# Side-chain swaps in a minibinder against a carboxymuconolactone decarboxylase family protein

The target was a carboxymuconolactone decarboxylase family protein from Pseudomonadota.

Target sequence: MTQLRLPYYQLSASVIEPMRAALGALEKGPLDNIIIELVFLRVSQINGCAYCLDMHSKALRKADYPQGKLDQLAGWRVSHAYSDKERAALAWAESLTLIAATGAPDGDYEPLKAQFSDVEISELTFAIGLMNAFNRLAVGMRQ

Starting binder sequence: SNKFFGEFLRFVDFMKPVIAALRKLHKAGGTEDDYKALFLKAVEELKKMGLESYISMARVNYETFLRQINQ

In silico complex, binder last:
Amino acid sequence: MTQLRLPYYQLSASVIEPMRAALGALEKGPLDNIIIELVFLRVSQINGCAYCLDMHSKALRKADYPQGKLDQLAGWRVSHAYSDKERAALAWAESLTLIAATGAPDGDYEPLKAQFSDVEISELTFAIGLMNAFNRLAVGMRQ
Amino acid sequence: SNKFFGEFLRFVDFMKPVIAALRKLHKAGGTEDDYKALFLKAVEELKKMGLESYISMARVNYETFLRQINQ
């Protein structure tokens, strides 16, 4: 039960505070919060963050996101359940999470333009970056 | 305030004044029994807030406080 390596949020409050403010800005921004939570869940699956998986799946269920889509999320590429908008966001989330291998190629980026405004693409990119940071903190500190 | 990571952030916001109160109690000459009583009240409040799953993390906050004051 006592698995947390360090209470980093207490020890380094001055570092987490700006990250928290960035989450607040995303919530108030134009990017659909359901898209953000879906991307958070998918990034957490890729990075193996059990704590974040629980948190973000719970958030989507609370928002009445269909359970079948939650169950299929890891197989989104071959599933017919996701909209073009969701597919574009998920492709970008995977591309950026695995960036050392993918390099974020045009093939992952360009489909975003049909679904999102410039501001929404920028904020999606921040959301993915932030989720990767939080996954590293949670996994690294055994949260 | 924001909904992303909401349970975690509610927990963080709750524990901040708890740890501050423990430090104030220490500066005022408080005993380990005093610290434990305050922490047990925080545990009960976490349960009421629906954050029972965070009690194990709260205990690490408390143990970290105890280590810091005993240096």

All structures and changes in binding described here were computed, not measured.

## The start of helix 1 and helix 3

Round 1 swapped binder Glu7→Pro, and predicted binding was essentially unchanged. Glu7, in helix 1, had only grazed target Lys58, and proline made no lasting contact, so there was apparently little to lose. The starting design remained the baseline, the best design so far and the parent of the next variant.

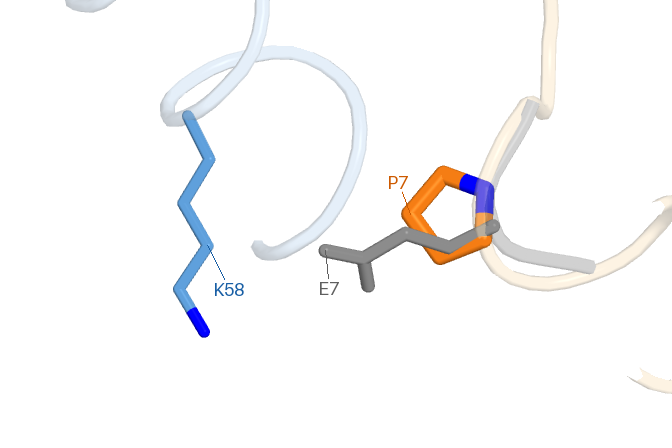
Glu7→Pro beside target Lys58, with the old side chain in gray, the new one in orange and the target in blue. Each close-up shows one of several predicted models, with close polar atoms joined by dashes; the discussion ignores those that don't recur across predictions.

In round 2, Asn61→Trp made predicted binding far weaker. Asn61, in helix 3, had rested against target Tyr9 and hydrogen-bonded to it. With tryptophan the binder could not be placed reliably, perhaps because the large indole did not fit there. The swap was dropped.

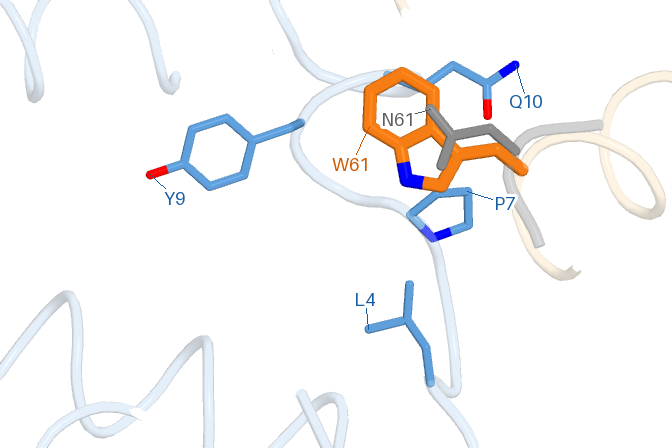
Asn61→Trp with target Leu4, Pro7, Tyr9 and Gln10.

## The N-terminal loop and the helices

Round 3 tested Phe5→Tyr, which gave much weaker predicted binding and was discarded. From the binder's N-terminal loop, Phe5 had nestled among target Leu23, Met55, His56, Met131 and Phe134, whereas the variant had no dependable placement. Tyrosine adds only a hydroxyl, suggesting that this largely nonpolar pocket lacked either room or a hydrogen-bond partner for it.

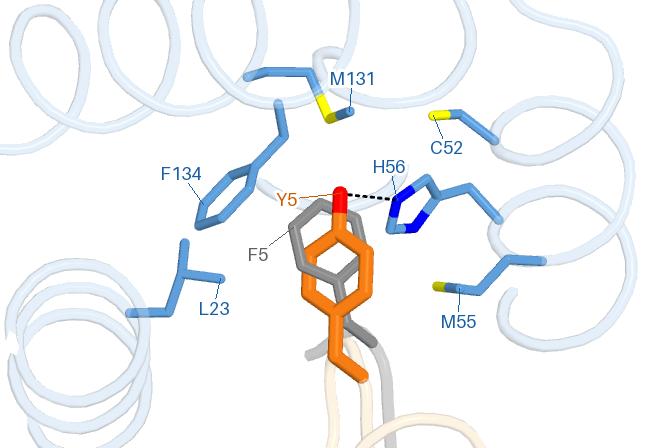
Phe5→Tyr among target Leu23, Met55, His56, Met131 and Phe134.

With Asn61→Met/Glu63→Asp in round 4, predicted binding was weaker, and the baseline stood. Met61 touched target Pro7, Tyr9 and Gln10 but gave up the hydrogen bond to Tyr9, and binder Asn2 lost contact with target Gly24. Neither acid at position 63 engaged the target steadily, making methionine the likelier cause, although it was not tested alone.

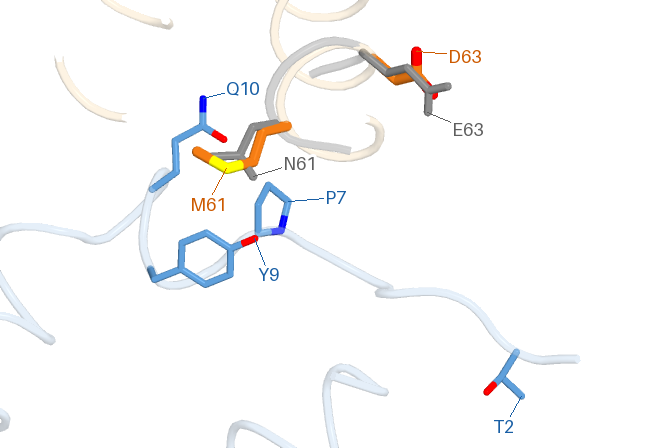
Asn61→Met/Glu63→Asp with target Thr2, Pro7, Tyr9 and Gln10.

Round 5 paired Glu7→Tyr/Ser56→Leu, and predicted binding weakened sharply. No reliable complex emerged, and the pair was dropped. Glu7 had merely brushed target Lys58, and Ser56 in helix 3 had no stable target contact, so the contacts did not explain the loss.

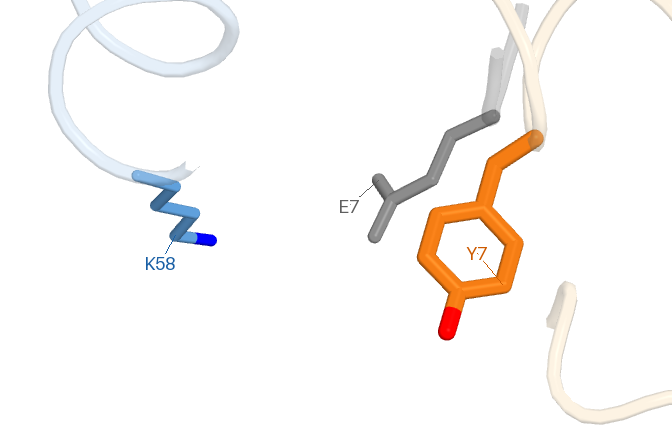
Glu7→Tyr beside target Lys58.

Phe4→Val, in round 6, left predicted binding far weaker and was not kept. This loop phenylalanine had lain against target Leu23, Leu26, Glu27, Asn33, Ile36, Glu37 and Phe40. The variant could not be positioned with confidence, probably because valine, though hydrophobic, was too short to cover that surface.

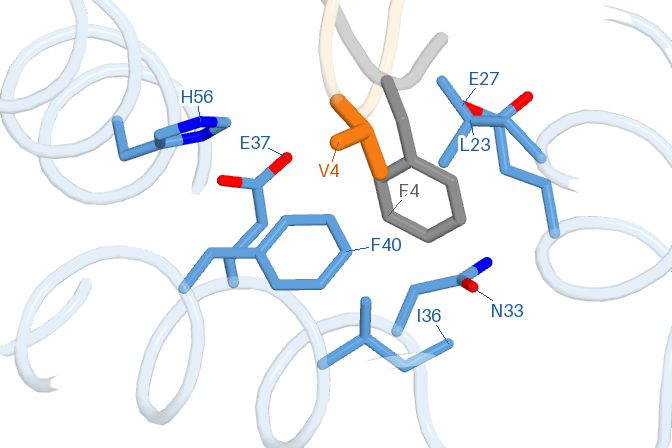
Phe4→Val with target Leu23, Glu27, Asn33, Ile36, Glu37 and Phe40.

Round 7 combined Phe5→Val/Asp13→Pro and was rejected for much weaker predicted binding. The swaps removed both the ring in the target's Met55 pocket and a salt bridge from binder Asp13 to target Arg20, leaving no trustworthy model of the complex. Proline may also have distorted helix 1, but these effects could not be separated.

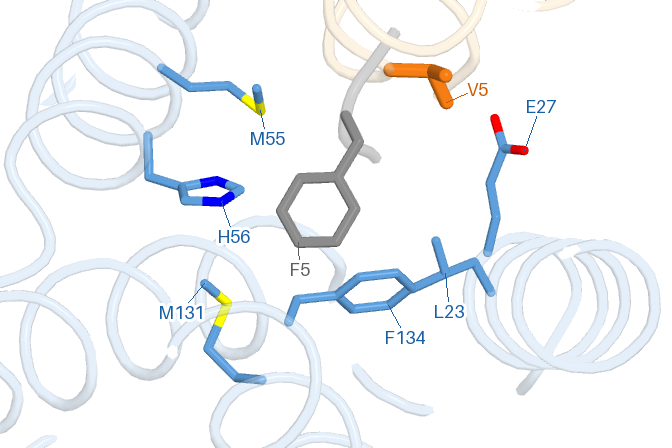
Phe5→Val, with the variant laid onto the earlier design's pose, among target Leu23, Met55, His56, Met131 and Phe134.

## Helix 3, target Tyr51 and the target's termini

In round 8, Tyr54→His strengthened predicted binding and entered the baseline. Like tyrosine, histidine lay against target Tyr51 and hydrogen-bonded to it. Binder Met57 shifted from target Tyr9 to Tyr51, binder Phe8 reached target Gln143, and binder Glu7 came near the like-charged target Asp54. The smaller ring may have let its neighbors settle better, since its own contacts did not explain the gain.

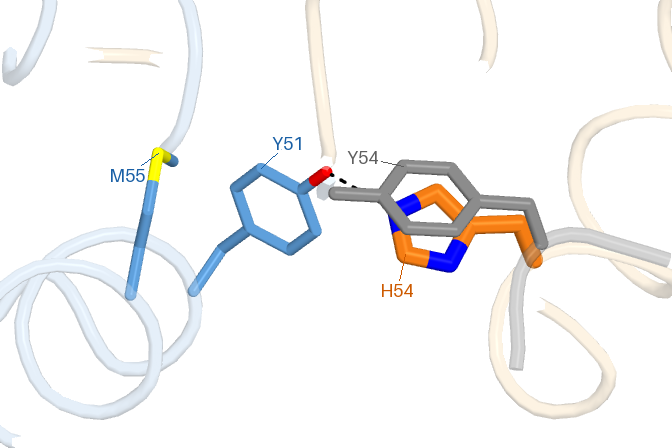
Tyr54→His with target Tyr51 and Met55.

Met57→Arg followed in round 9, with predicted binding about level. Arginine retained methionine's contacts with target Leu4, Tyr51 and Gln143 and added a hydrogen bond to the Gln143 backbone, while binder Phe5 picked up target Phe40. The cost of partly burying a charge may have offset these additions. Met57 stayed.

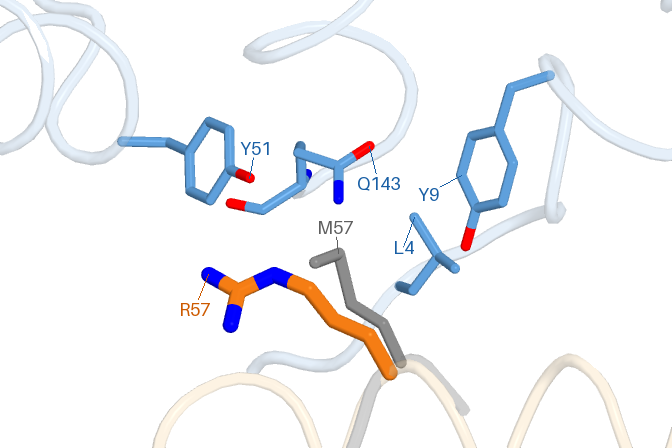
Met57→Arg with target Leu4, Tyr9, Tyr51 and Gln143.

Round 10 introduced Asn61→Gly/Thr64→Gln; predicted binding was stronger, and both swaps were carried forward. In the baseline, Asn61 had hydrogen-bonded to target Tyr9 and Gln10, whereas glycine bonded to Gln10 through its backbone. Gln64 kept threonine's contact with target Pro7 and extended to Leu11. Binder Phe5 gained target Phe40 and binder Phe8 gained target Tyr8, while binder Asn2 let go of target Arg20 and Leu23. A closer approach of helix 3 and glutamine's longer reach were both plausible causes, but neither swap was isolated.

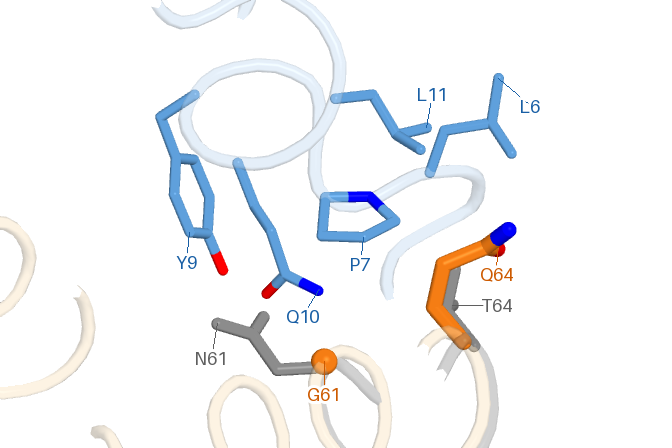
Asn61→Gly/Thr64→Gln with target Pro7, Tyr9, Gln10 and Leu11.

## The target's Leu23 and Pro7 regions

After Phe4→Ile/Glu7→Gln in round 11, predicted binding was weaker, so the baseline held. Isoleucine still touched target Glu27, Ile36 and Phe40, but not Leu23, Leu26, Asn33 or Glu37. Gln7 lay against target Met55, shedding both the repulsion from target Asp54 and the salt bridge that Glu7 had by then formed with target Lys58. Reduced coverage at position 4 fitted the earlier valine result, although either swap could have contributed.

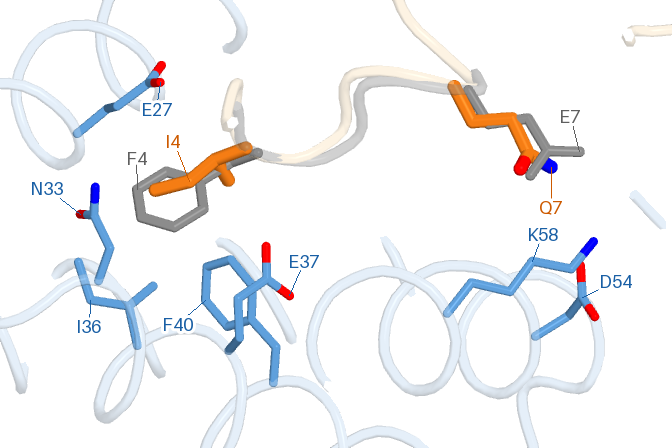
Phe4→Ile/Glu7→Gln with target Glu27, Ile36, Phe40, Asp54 and Lys58.

Round 12, Ile19→Met/Gln64→Tyr, made no appreciable difference to predicted binding and was not adopted. Position 19 in helix 1 still met target Gln10, and position 64 still met target Pro7 and Leu11. Binder Asn2 gained a hydrogen bond to target Arg20. The new side chains seemed to do much the same work as the old.

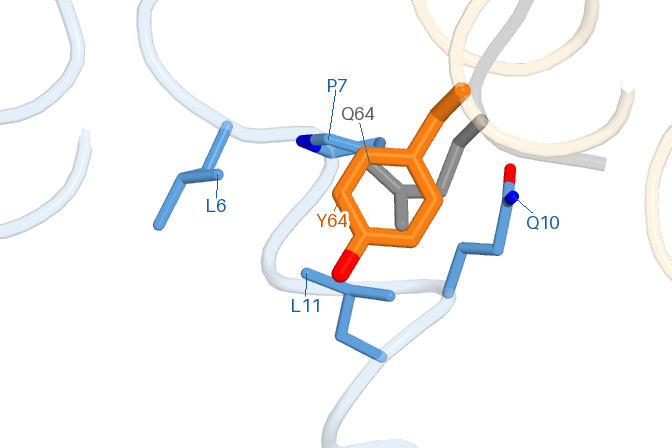
Gln64→Tyr with target Leu6, Pro7, Gln10 and Leu11.

Phe4→His/Val12→Tyr produced far weaker predicted binding in round 13 and was discarded. The binder's placement became uncertain. Polar histidine may have suited the surface around target Ile36 and Phe40 poorly, or tyrosine may have crowded target Tyr9, where Val12 of helix 1 had rested.

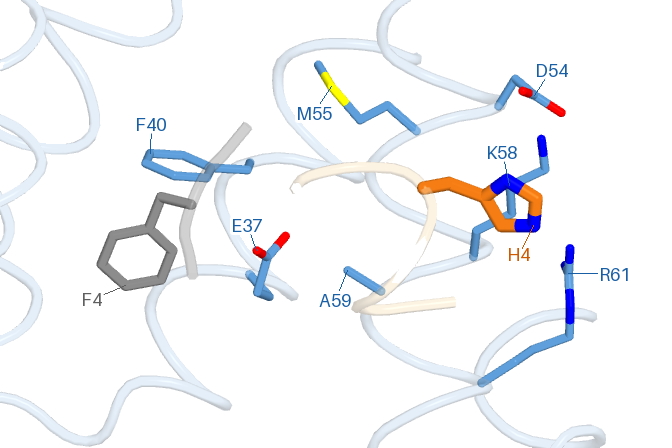
Phe4→His, with the variant laid onto the earlier design's pose, near target Glu37, Phe40, Met55 and Lys58.

Round 14 tested Phe5→Val alone, and predicted binding was much weaker. Valine held on to target Leu23 and Met55 but lost Phe40, His56, Met131 and Phe134, and binder Phe4 also slipped off target Leu23. This swap was thus damaging even without the proline of round 7, most likely because it left the pocket underfilled. Phe5 was retained.

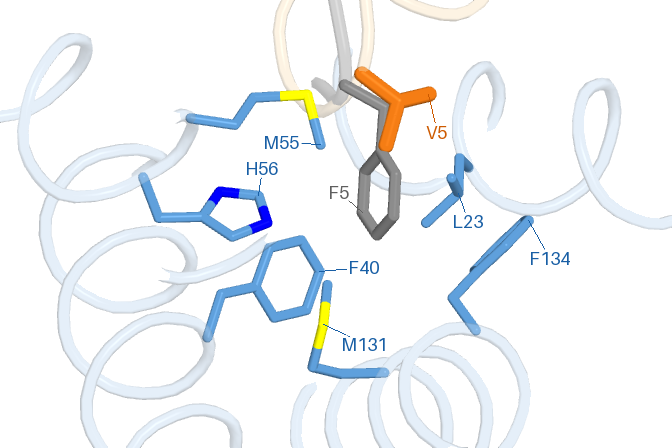
Phe5→Val among target Leu23, Phe40, Met55, His56, Met131 and Phe134.

With Leu9→Trp in round 15, predicted binding grew stronger, giving a new baseline. Leu9, in helix 1, had contacted only target Arg20. Tryptophan kept that contact and spread onto target Ile16, Leu23 and Phe134, although binder Phe8 lost target Gln143. The broad indole probably extended the hydrophobic cluster around binder Phe4 and Phe5.

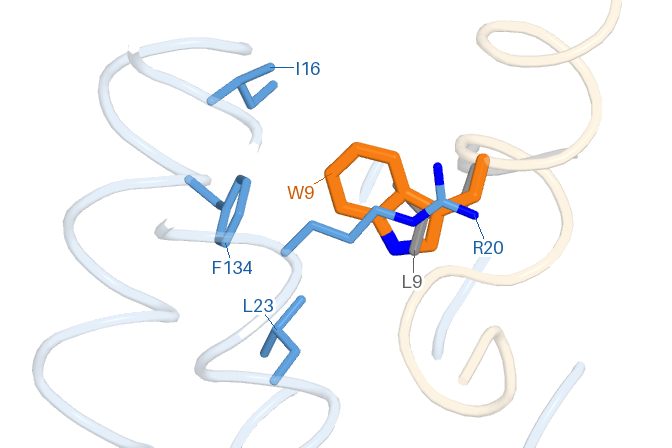
Leu9→Trp with target Ile16, Arg20, Leu23 and Phe134.

In round 16, Phe5→Val/Gly61→Gln greatly weakened predicted binding and was rejected. Val5 lost the pocket contacts and only skimmed target Arg20. In place of glycine's backbone bond, Gln61 hydrogen-bonded to target Tyr9 and Gln10 and lay against Pro7 and Tyr9. Given round 14, valine probably drove the loss, and the new bonds did not make up for it.

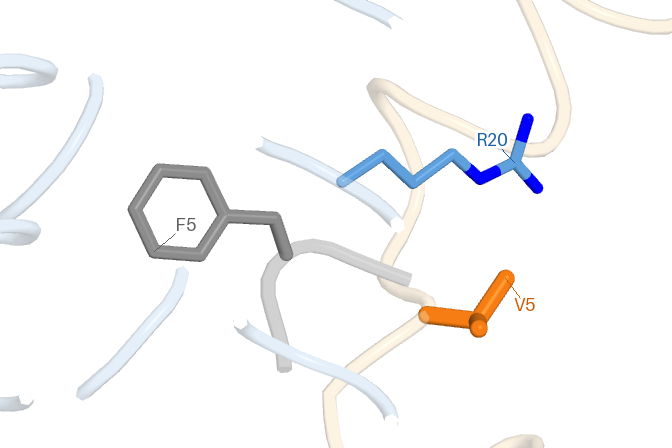
Phe5→Val near target Arg20, with the old binder laid onto the new pose.

## The whole interface

The best design came from round 15 and carried Leu9→Trp/Tyr54→His/Asn61→Gly/Thr64→Gln. Its predicted binding was far stronger than that of the starting design, and its interface was modelled with confidence.

Final binder sequence: SNKFFGEFWRFVDFMKPVIAALRKLHKAGGTEDDYKALFLKAVEELKKMGLESHISMARVGYEQFLRQINQ

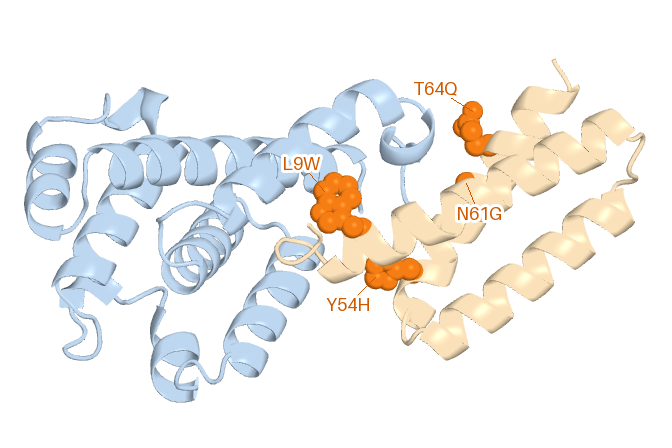
The final complex, with the target in pale blue, the binder in pale orange and the side chains that differ from the start as orange spheres.

The predictions favored an aromatic cluster around target Leu23: binder Phe4 toward target Ile36 and Phe40, binder Phe5 in the pocket lined by target Met55, Met131 and Phe134, and binder Trp9 across target Ile16 and Arg20. Salt bridges accompanied it, from binder Glu7, Asp13 and Lys16 to target Lys58, Arg20 and Glu17, respectively, though their separate value was not established.

On helix 3, the predictions preferred histidine to tyrosine at position 54, against target Tyr51, and favored Gly61 together with Gln64 along the target's N-terminal segment. Positions 19, 57 and 64 tolerated the alternatives that preserved their contacts. The changes to avoid were shrinking Phe4 or Phe5, adding a hydroxyl to Phe5, and placing a bulky side chain at position 61.